# Mutating a minibinder against a bacterial YlxP-like protein

Target, a bacterial YlxP-like protein: MIVSAEIDGMIHGAQSLKEKRAVLRRVQSRIQNEFNVSVSEIDHQNLWQRTKIGVVTISYDYKKAEQTIQKVLHFIDSFPGFERMDTFLERL

Starting minibinder: DQSYNFNFNAGGGPFWLNVEISDGVITAEAPLPSGEIFELEFPLSEEFKQEIADAAREVMEDEELSDEDKEVIFKVLEVLYLLFKALRR

Here is the predicted structure of the unmutated complex.
């Protein structure tokens, strides 16, 4: 079972790609270290304040996979300097 | 033609992943903890996500693969899924 999220985000304080990428590295590193998921930027790589992050997990149990993705979303919502916008969830 | 080389550090140790995209086909290879090379080939089509999901289910049901091998394979499939999303933006 595969559960994924496409997460649109804004990094309002970034005034360069370097500043944006520093915030994204922190967000992605924390997610990878705390949750059993894969995460990467999947769009807007060259924009200073926009990002789209993909998060995906493969699990034997849909409930566990969905709980993991929801925990990731809650973590992102509490992360300073990152504002979560639209989120698209997909189950395969 | 695009080629990607990744290095990962999963719970069982480091592994590399090579991905090639050519002629509308994605191929991937990575070493398994058991010592074998895991290889995949899928068309980059609207069915790619379902192909990844089907491969995951086959791996889950395989009783001859160790848990460590499965962990690497799942990581490979997750990376391919995210790569597909990035290419289809």
């Amino acid at each position: 079972m595969i559960v994924s999220a496409e997460i649109d985000g804004m990094i309002h304080g970034a005034q360069s790609l370097k500043e944006k990428r520093a915030v994204l590295r922190r967000v992605q590193s924390r997610i990878q270290n705390e949750f059993n998921v894969s995460v990467s930027e999947i769009d807007h790589q060259n924009l200073w304040q926009r990002t789209k992050i993909g998060v995906v997990t493969i699990s034997y149990d849909y409930k566990k996979a969905e709980q993991t993705i929801q925990k990731v979303l809650h973590f992102i919502d509490s992360f300073p300097g990152f504002e979560r916008m639209d989120t698209f969830l997909e189950r395969l | 033609d695009q080629s990607y080389n990744f290095n990962f550090n999963a719970g069982g140790g480091p592994f590399w992943l090579n991905v090639e995209i050519s002629d509308g086909v994605i191929t991937a290879e990575a070493p398994l903890p058991s010592g074998e090379i895991f290889e995949l080939e899928f068309p980059l089509s609207e069915e790619f996500k379902q192909e990844i999901a089907d491969a995951a289910r086959e791996v889950m049901e395989d009783e001859e693969l160790s848990d460590e091998d499965k962990e690497v394979i799942f990581k490979v499939l997750e990376v391919l899924y995210l790569l597909f999303k990035a290419l289809r933006r």

The site lay across the target's β-strands. It combined hydrophobic residues (I2, I42, V56, I58, L92) with serines (S4, S38) and acidic residues (E6, D43, E90), while a loop supplied Y60. The binder covered it mainly with two helices: helix 1 presented K49, A56 and M60, and helix 2 made contacts from F74 to A86.

All structures and outcomes here, including every statement about binding, were computed rather than measured.

## Trial 1: R89Q

With R89Q adopted, the target was predicted to be held more tightly. The binder's terminal arginine had formed a salt bridge with target D43. Glutamine gave that up but stayed against D43, reached target I42 and hydrogen-bonded to target K52. A neutral amide may suit a patch that carries both charges. This variant became the working design.

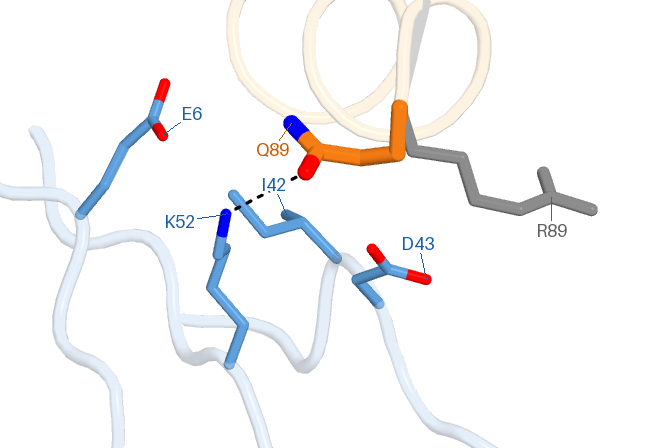
R89Q, with the old side chain in gray, the new one in orange and target E6, I42, D43 and K52 in blue. Dashes in these pictures mark polar contacts in a single prediction; only those that persist from model to model count as bonds in the text.

## Trial 2: F8L/Y81L/F84Y

With F8L/Y81L/F84Y in place, the binder was expected to bind better, and all three mutations were carried forward. Only position 81, in helix 2, made steady contact. Leucine lost the tyrosine's hydrogen bonds to target S4 and E90 but still rested on V56 and L92. A compact hydrophobic side chain may fit better there, although the mutations were not tested separately.

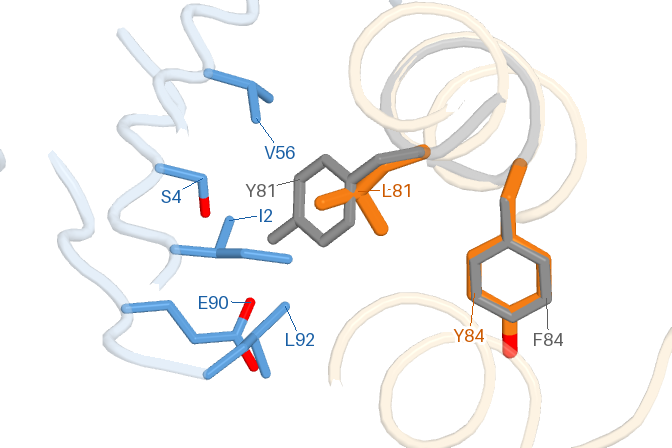
Y81L and F84Y, shown with target S4, V56, E90 and L92.

## Trial 3: E39R/Q50R/M60I

The model suggested that E39R/Q50R/M60I left affinity about where it was, so the working design stood. Binder positions 39 and 50 had no lasting contact before or after. At position 60, isoleucine kept methionine's contact with target Y60 but lost S59, which hinted that the latter was dispensable.

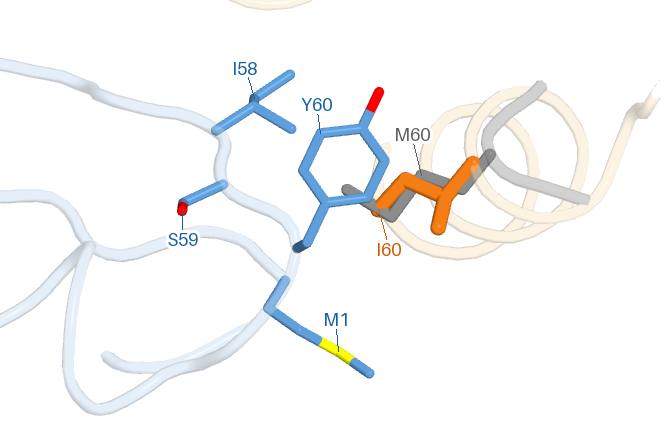
M60I near target I58, S59 and Y60.

## Trial 4: E78Q

With E78Q, the binder was predicted to grip about as well, and the mutation was not kept. In helix 2, glutamine preserved the hydrogen bonding to target S38 and the packing along V56, T57 and I58, but lost the bond to the I58 backbone. Shape and hydrogen bonding seemed to matter more here than negative charge.

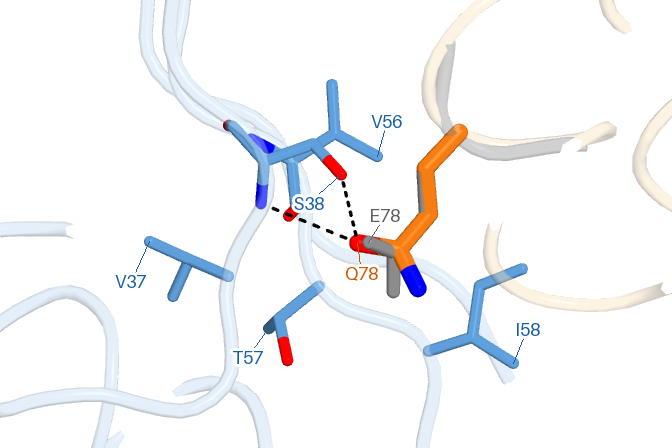
E78Q with target S38, V56, T57 and I58.

## Trial 5: K49Q/L77I/L82M

Under K49Q/L77I/L82M, the predicted hold on the target was far weaker, and the set was dropped. Binder Q49 replaced a salt bridge to target E90 with a hydrogen bond. Binder I77 still met target I58, and M82 kept leucine's contacts while adding target S40. The lost charge pair or the more flexible methionine could have been costly, but neither was isolated.

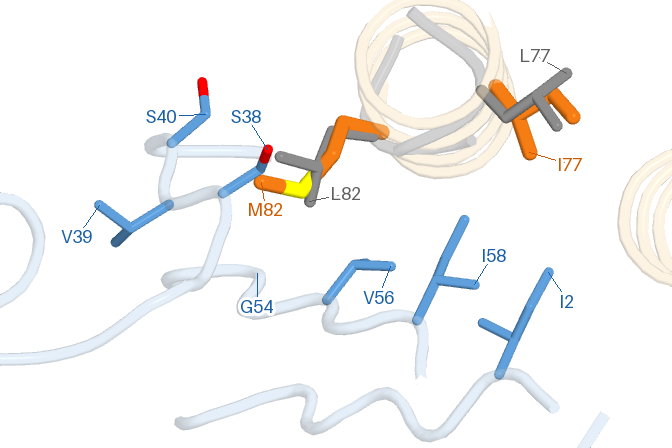
L82M and L77I with target S38, S40, V56 and I58.

## Trial 6: M60K/F74Y/E78V

With M60K/F74Y/E78V in place, modelled binding was far worse, and the variant was discarded. It could not be placed reliably, so only the old contacts offered clues. Binder M60 and F74 had both leaned on target Y60, and E78 had hydrogen-bonded to target S38 and I58. Valine's side chain cannot form such bonds, which is one plausible cause.

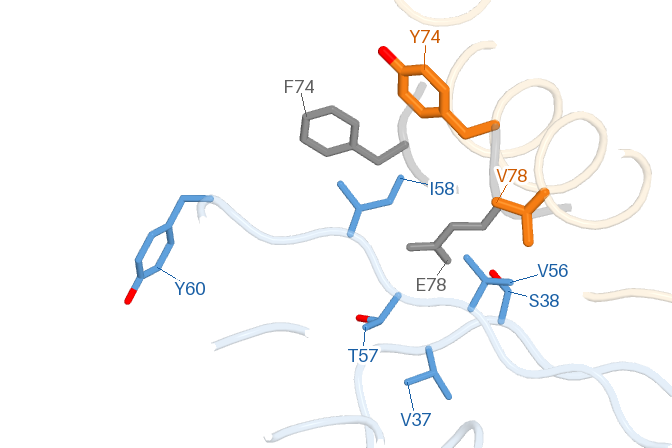
E78V and F74Y with target S38, V56, I58 and Y60.

## Trial 7: K70H/K75R/L81Q

The model suggested that K70H/K75R/L81Q left affinity far lower, and the set was rejected. No dependable pose emerged. Binder K70 had only grazed target Y60, whereas K75 had hydrogen-bonded to target V37 and S38, and L81 had covered target V56 and L92. A polar glutamine on that hydrophobic surface was a likely liability, though the other mutations may have contributed.

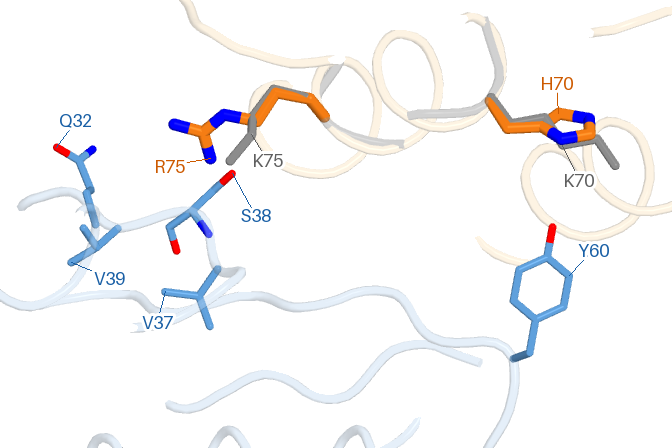
K75R and K70H, laid onto the earlier design's pose, with target V37, S38 and Y60.

## Trial 8: A56Q/K70E/A86L

With A56Q/K70E/A86L, the computed grip was far worse and the pose uncertain, so nothing was kept. Binder A56 had sat against target I58, and A86 against target I42. Larger side chains might have crowded these spots, while K70E reversed a charge near target Y60. The trial could not distinguish these causes.

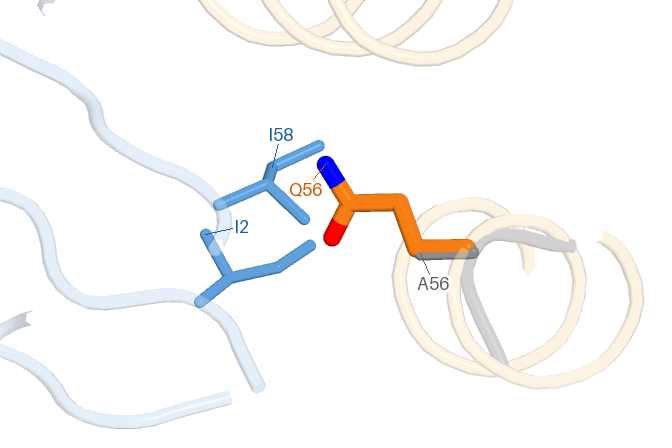
A56Q, laid onto the earlier design's pose, with target I2 and I58.

## Trial 9: M60I

With M60I alone, the target was predicted to be held about equally tightly, and methionine stayed. As in trial 3, the shorter, branched isoleucine touched target Y60 without reaching S59, and binder A56 picked up target I2. Either hydrophobic residue appeared adequate at this end of helix 1.

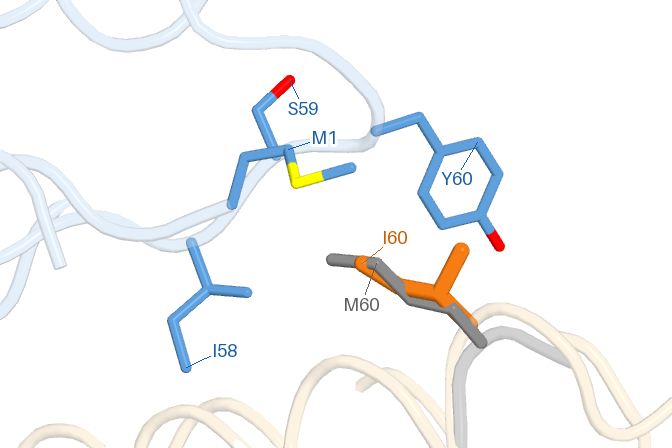
M60I with target M1, I58, S59 and Y60.

## Trial 10: A56S/K70Y/K75M

Carrying A56S/K70Y/K75M, the binder was expected to bind far worse and was set aside. Its placement was too uncertain to read new contacts. Methionine lacks the amino group that binder K75 had offered to target S38 and the V37 backbone, a possible explanation. However, a hydroxyl beside target I58 and a bulky ring at binder position 70 arrived with it.

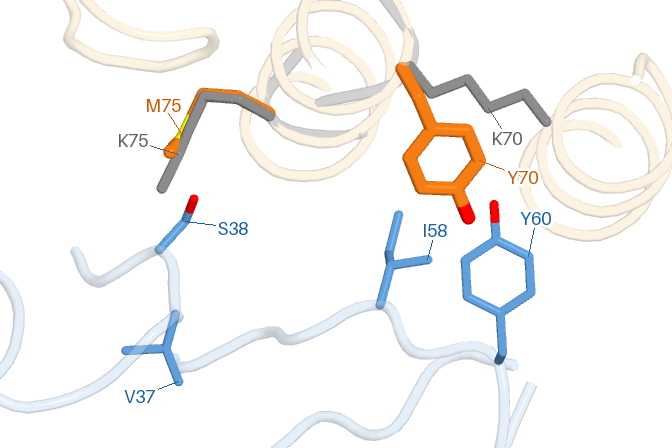
K75M and K70Y, laid onto the earlier design's pose, with target V37, S38 and Y60.

## Trial 11: D67E

The model suggested that D67E left affinity essentially unchanged, and it was not adopted. The aspartate in helix 2 had no steady partner on the target. Glutamate, longer by one methylene, only brushed target Y60, apparently too lightly to matter.

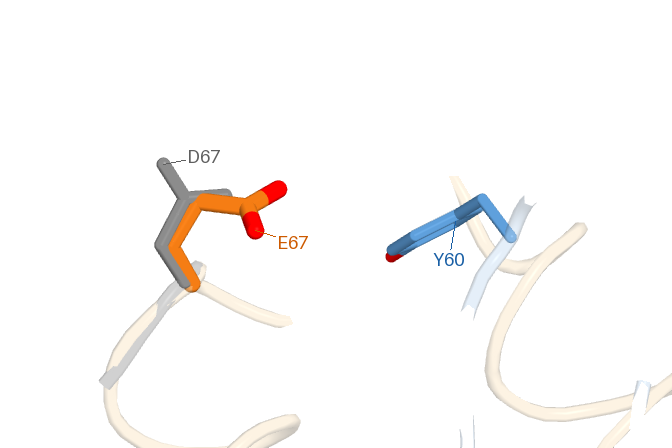
D67E beside target Y60.

## Trial 12: L82S

With L82S, the binder was predicted to grip far worse, so leucine stayed. From helix 2, it had covered target S38, V39, G54 and V56. Serine offered just a hydrogen bond to S38, and binder K75 and E78 each lost hydrogen bonding to that same residue. Because target G54 has no side chain, it probably leaves a hollow that needs hydrophobic bulk to fill it.

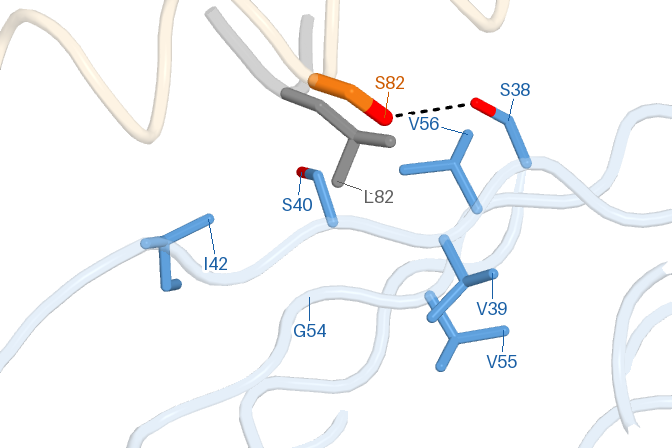
L82S with target S38, V39, G54 and V56.

## Trial 13: A56V

Under A56V, the predicted hold was about as tight as before, and alanine was retained. Valine kept the contact with target I58 and added I2, while binder L77 lost its contact with I58. The position evidently had room for a little more bulk but gained nothing from it.

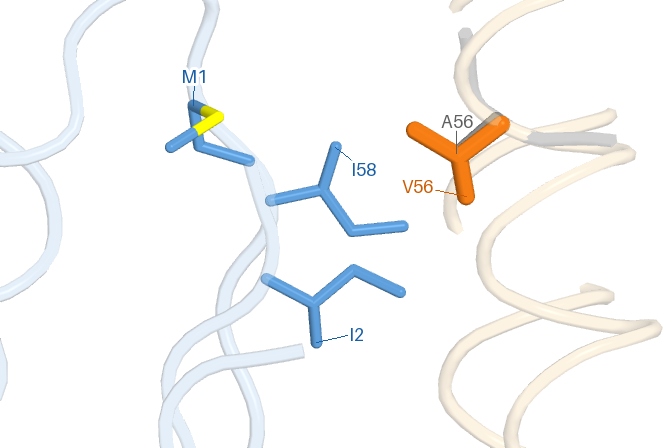
A56V with target M1, I2 and I58.

## Trial 14: L77Q/L82I/K85A

With L77Q/L82I/K85A in place, modelled binding was about the same, and the working design stood. Binder I82 kept all of leucine's target partners, consistent with a need for hydrophobic bulk. Binder Q77 scarcely reached target I58, and A85 gave up the salt bridges to target E6 and E90. Those interactions looked dispensable, although new hydrogen bonds from binder R57 to target Y62 and L92 may have compensated.

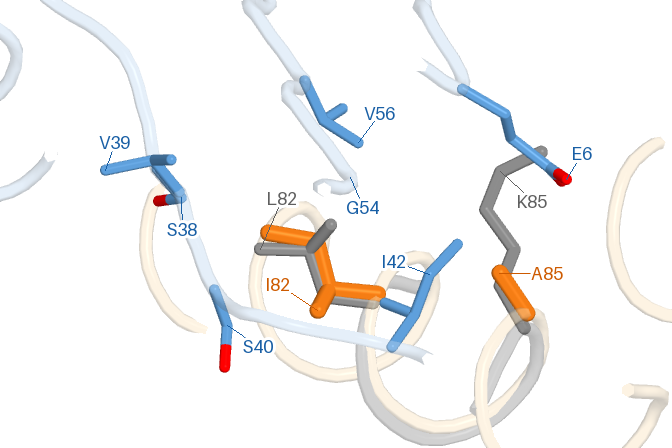
L82I and K85A with target E6, S38, I42, G54 and V56.

## Trial 15: A53V/E58A/D67E

The model suggested that A53V/E58A/D67E left affinity roughly where it was, and none was kept. In helix 1, valine rested on target L92 just as alanine had, while binder positions 58 and 67 made no steady contact. The added bulk found no new partner.

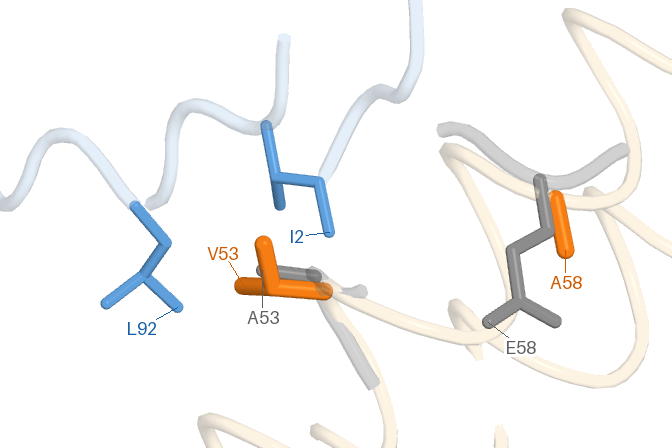
A53V and E58A with target I2 and L92.

## Trial 16: D67E/I73Y/K85M

With D67E/I73Y/K85M, the binder was predicted to grip better and became the working design. Methionine surrendered lysine's salt bridges to target E6 and E90 but lay across S4, E6 and I42. Nearby, binder Q89 gained a hydrogen bond to target E6 and contact with I42.

Binder E67 only skimmed target Y60 and had been neutral alone, while Y73 made no steady contact. Better packing at position 85 was therefore a reasonable inference, but an indirect effect of Y73 could not be excluded.

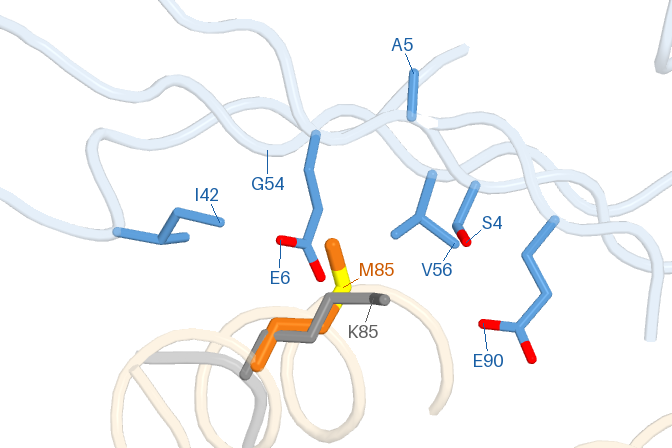
K85M with target S4, E6, I42 and E90.

## Trial 17: K49W/I52F/E78S

Under K49W/I52F/E78S, the target was predicted to be held far more weakly, and the set was dropped. There was no trustworthy pose. Tryptophan could not keep binder K49's salt bridge to target E90, and phenylalanine enlarged a residue that had hardly met target I2. Serine was probably too short to bridge target S38 and I58 as binder E78 had.

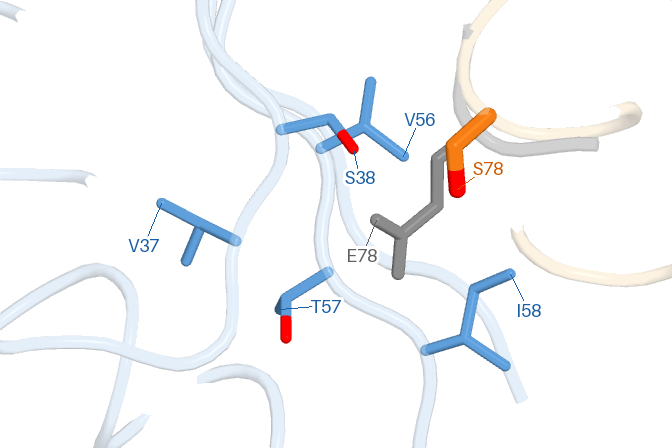
E78S with target S38, V56, T57 and I58.

## Trial 18: A53S/A56E/L81V

With A53S/A56E/L81V in place, expected binding was about the same, so the set was not adopted. Binder S53 hydrogen-bonded to the backbone of target L92, and E56 to that of target M1 while also touching I2 and I58. Binder V81 provided hydrophobic contact with target V56 and L92. Losses elsewhere, including binder F74's contact with target Y60, may have offset the gains.

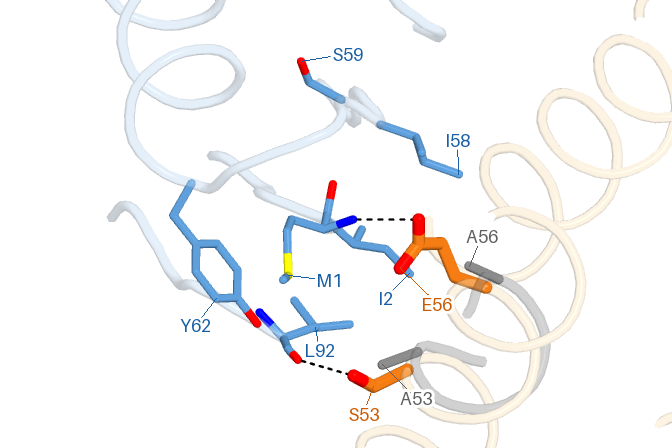
A56E and A53S with target M1, I2, I58 and L92.

## Trial 19: A56K

The model suggested that A56K left affinity lower than before, and alanine stayed. Lysine touched target I2 and I58, as valine had, while binder M60 lost target S59. These contacts did not readily explain the decline. Since valine and, alongside other mutations, glutamate had been tolerated, lysine's length or positive charge may have been responsible.

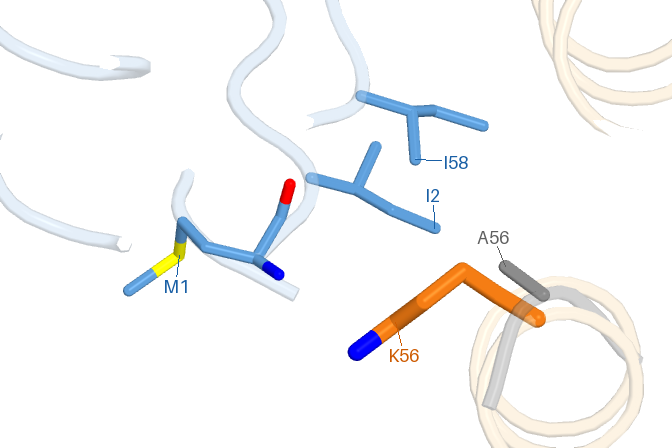
A56K with target M1, I2 and I58.

## The final design

The best design came from trial 16 and carried F8L/D67E/I73Y/Y81L/F84Y/K85M/R89Q. It was predicted to bind far better than the starting minibinder, with a confidently modelled interface.

Final sequence: DQSYNFNLNAGGGPFWLNVEISDGVITAEAPLPSGEIFELEFPLSEEFKQEIADAAREVMEDEELSEEDKEVYFKVLEVLLLLYMALRQ

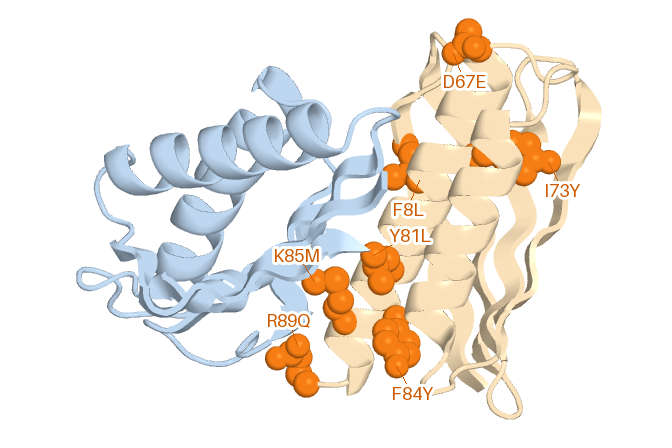
The final complex, with the target in pale blue, the binder in pale orange and side chains that differ from the start as orange spheres.

## What this target wants from a binder

The predictions favored an interface carried by helix 2. Binder position 78 suited glutamate or glutamine, long enough to lie along target V56 to I58 while hydrogen-bonding to S38. Position 82 suited leucine or isoleucine over target G54, and position 81 leucine or valine on target V56. Near target E6, I42 and D43, the favored design used neutral M85 and Q89 in place of salt-bridging residues.

Around this core, it retained binder K75 against target V37 and S38, K49 against target E90, and A86 against target I42. Binder F74 and a hydrophobic residue at position 60 covered target Y60, and alanine or valine sufficed at position 56.

The clearest things to avoid were serine at binder position 82 and lysine at 56. The predictions also disfavored short side chains at 78, glutamine at 81, methionine at 82, leucine at 86 and replacements of K49, K70 or K75, but those warnings came only from combined mutations and were less certain.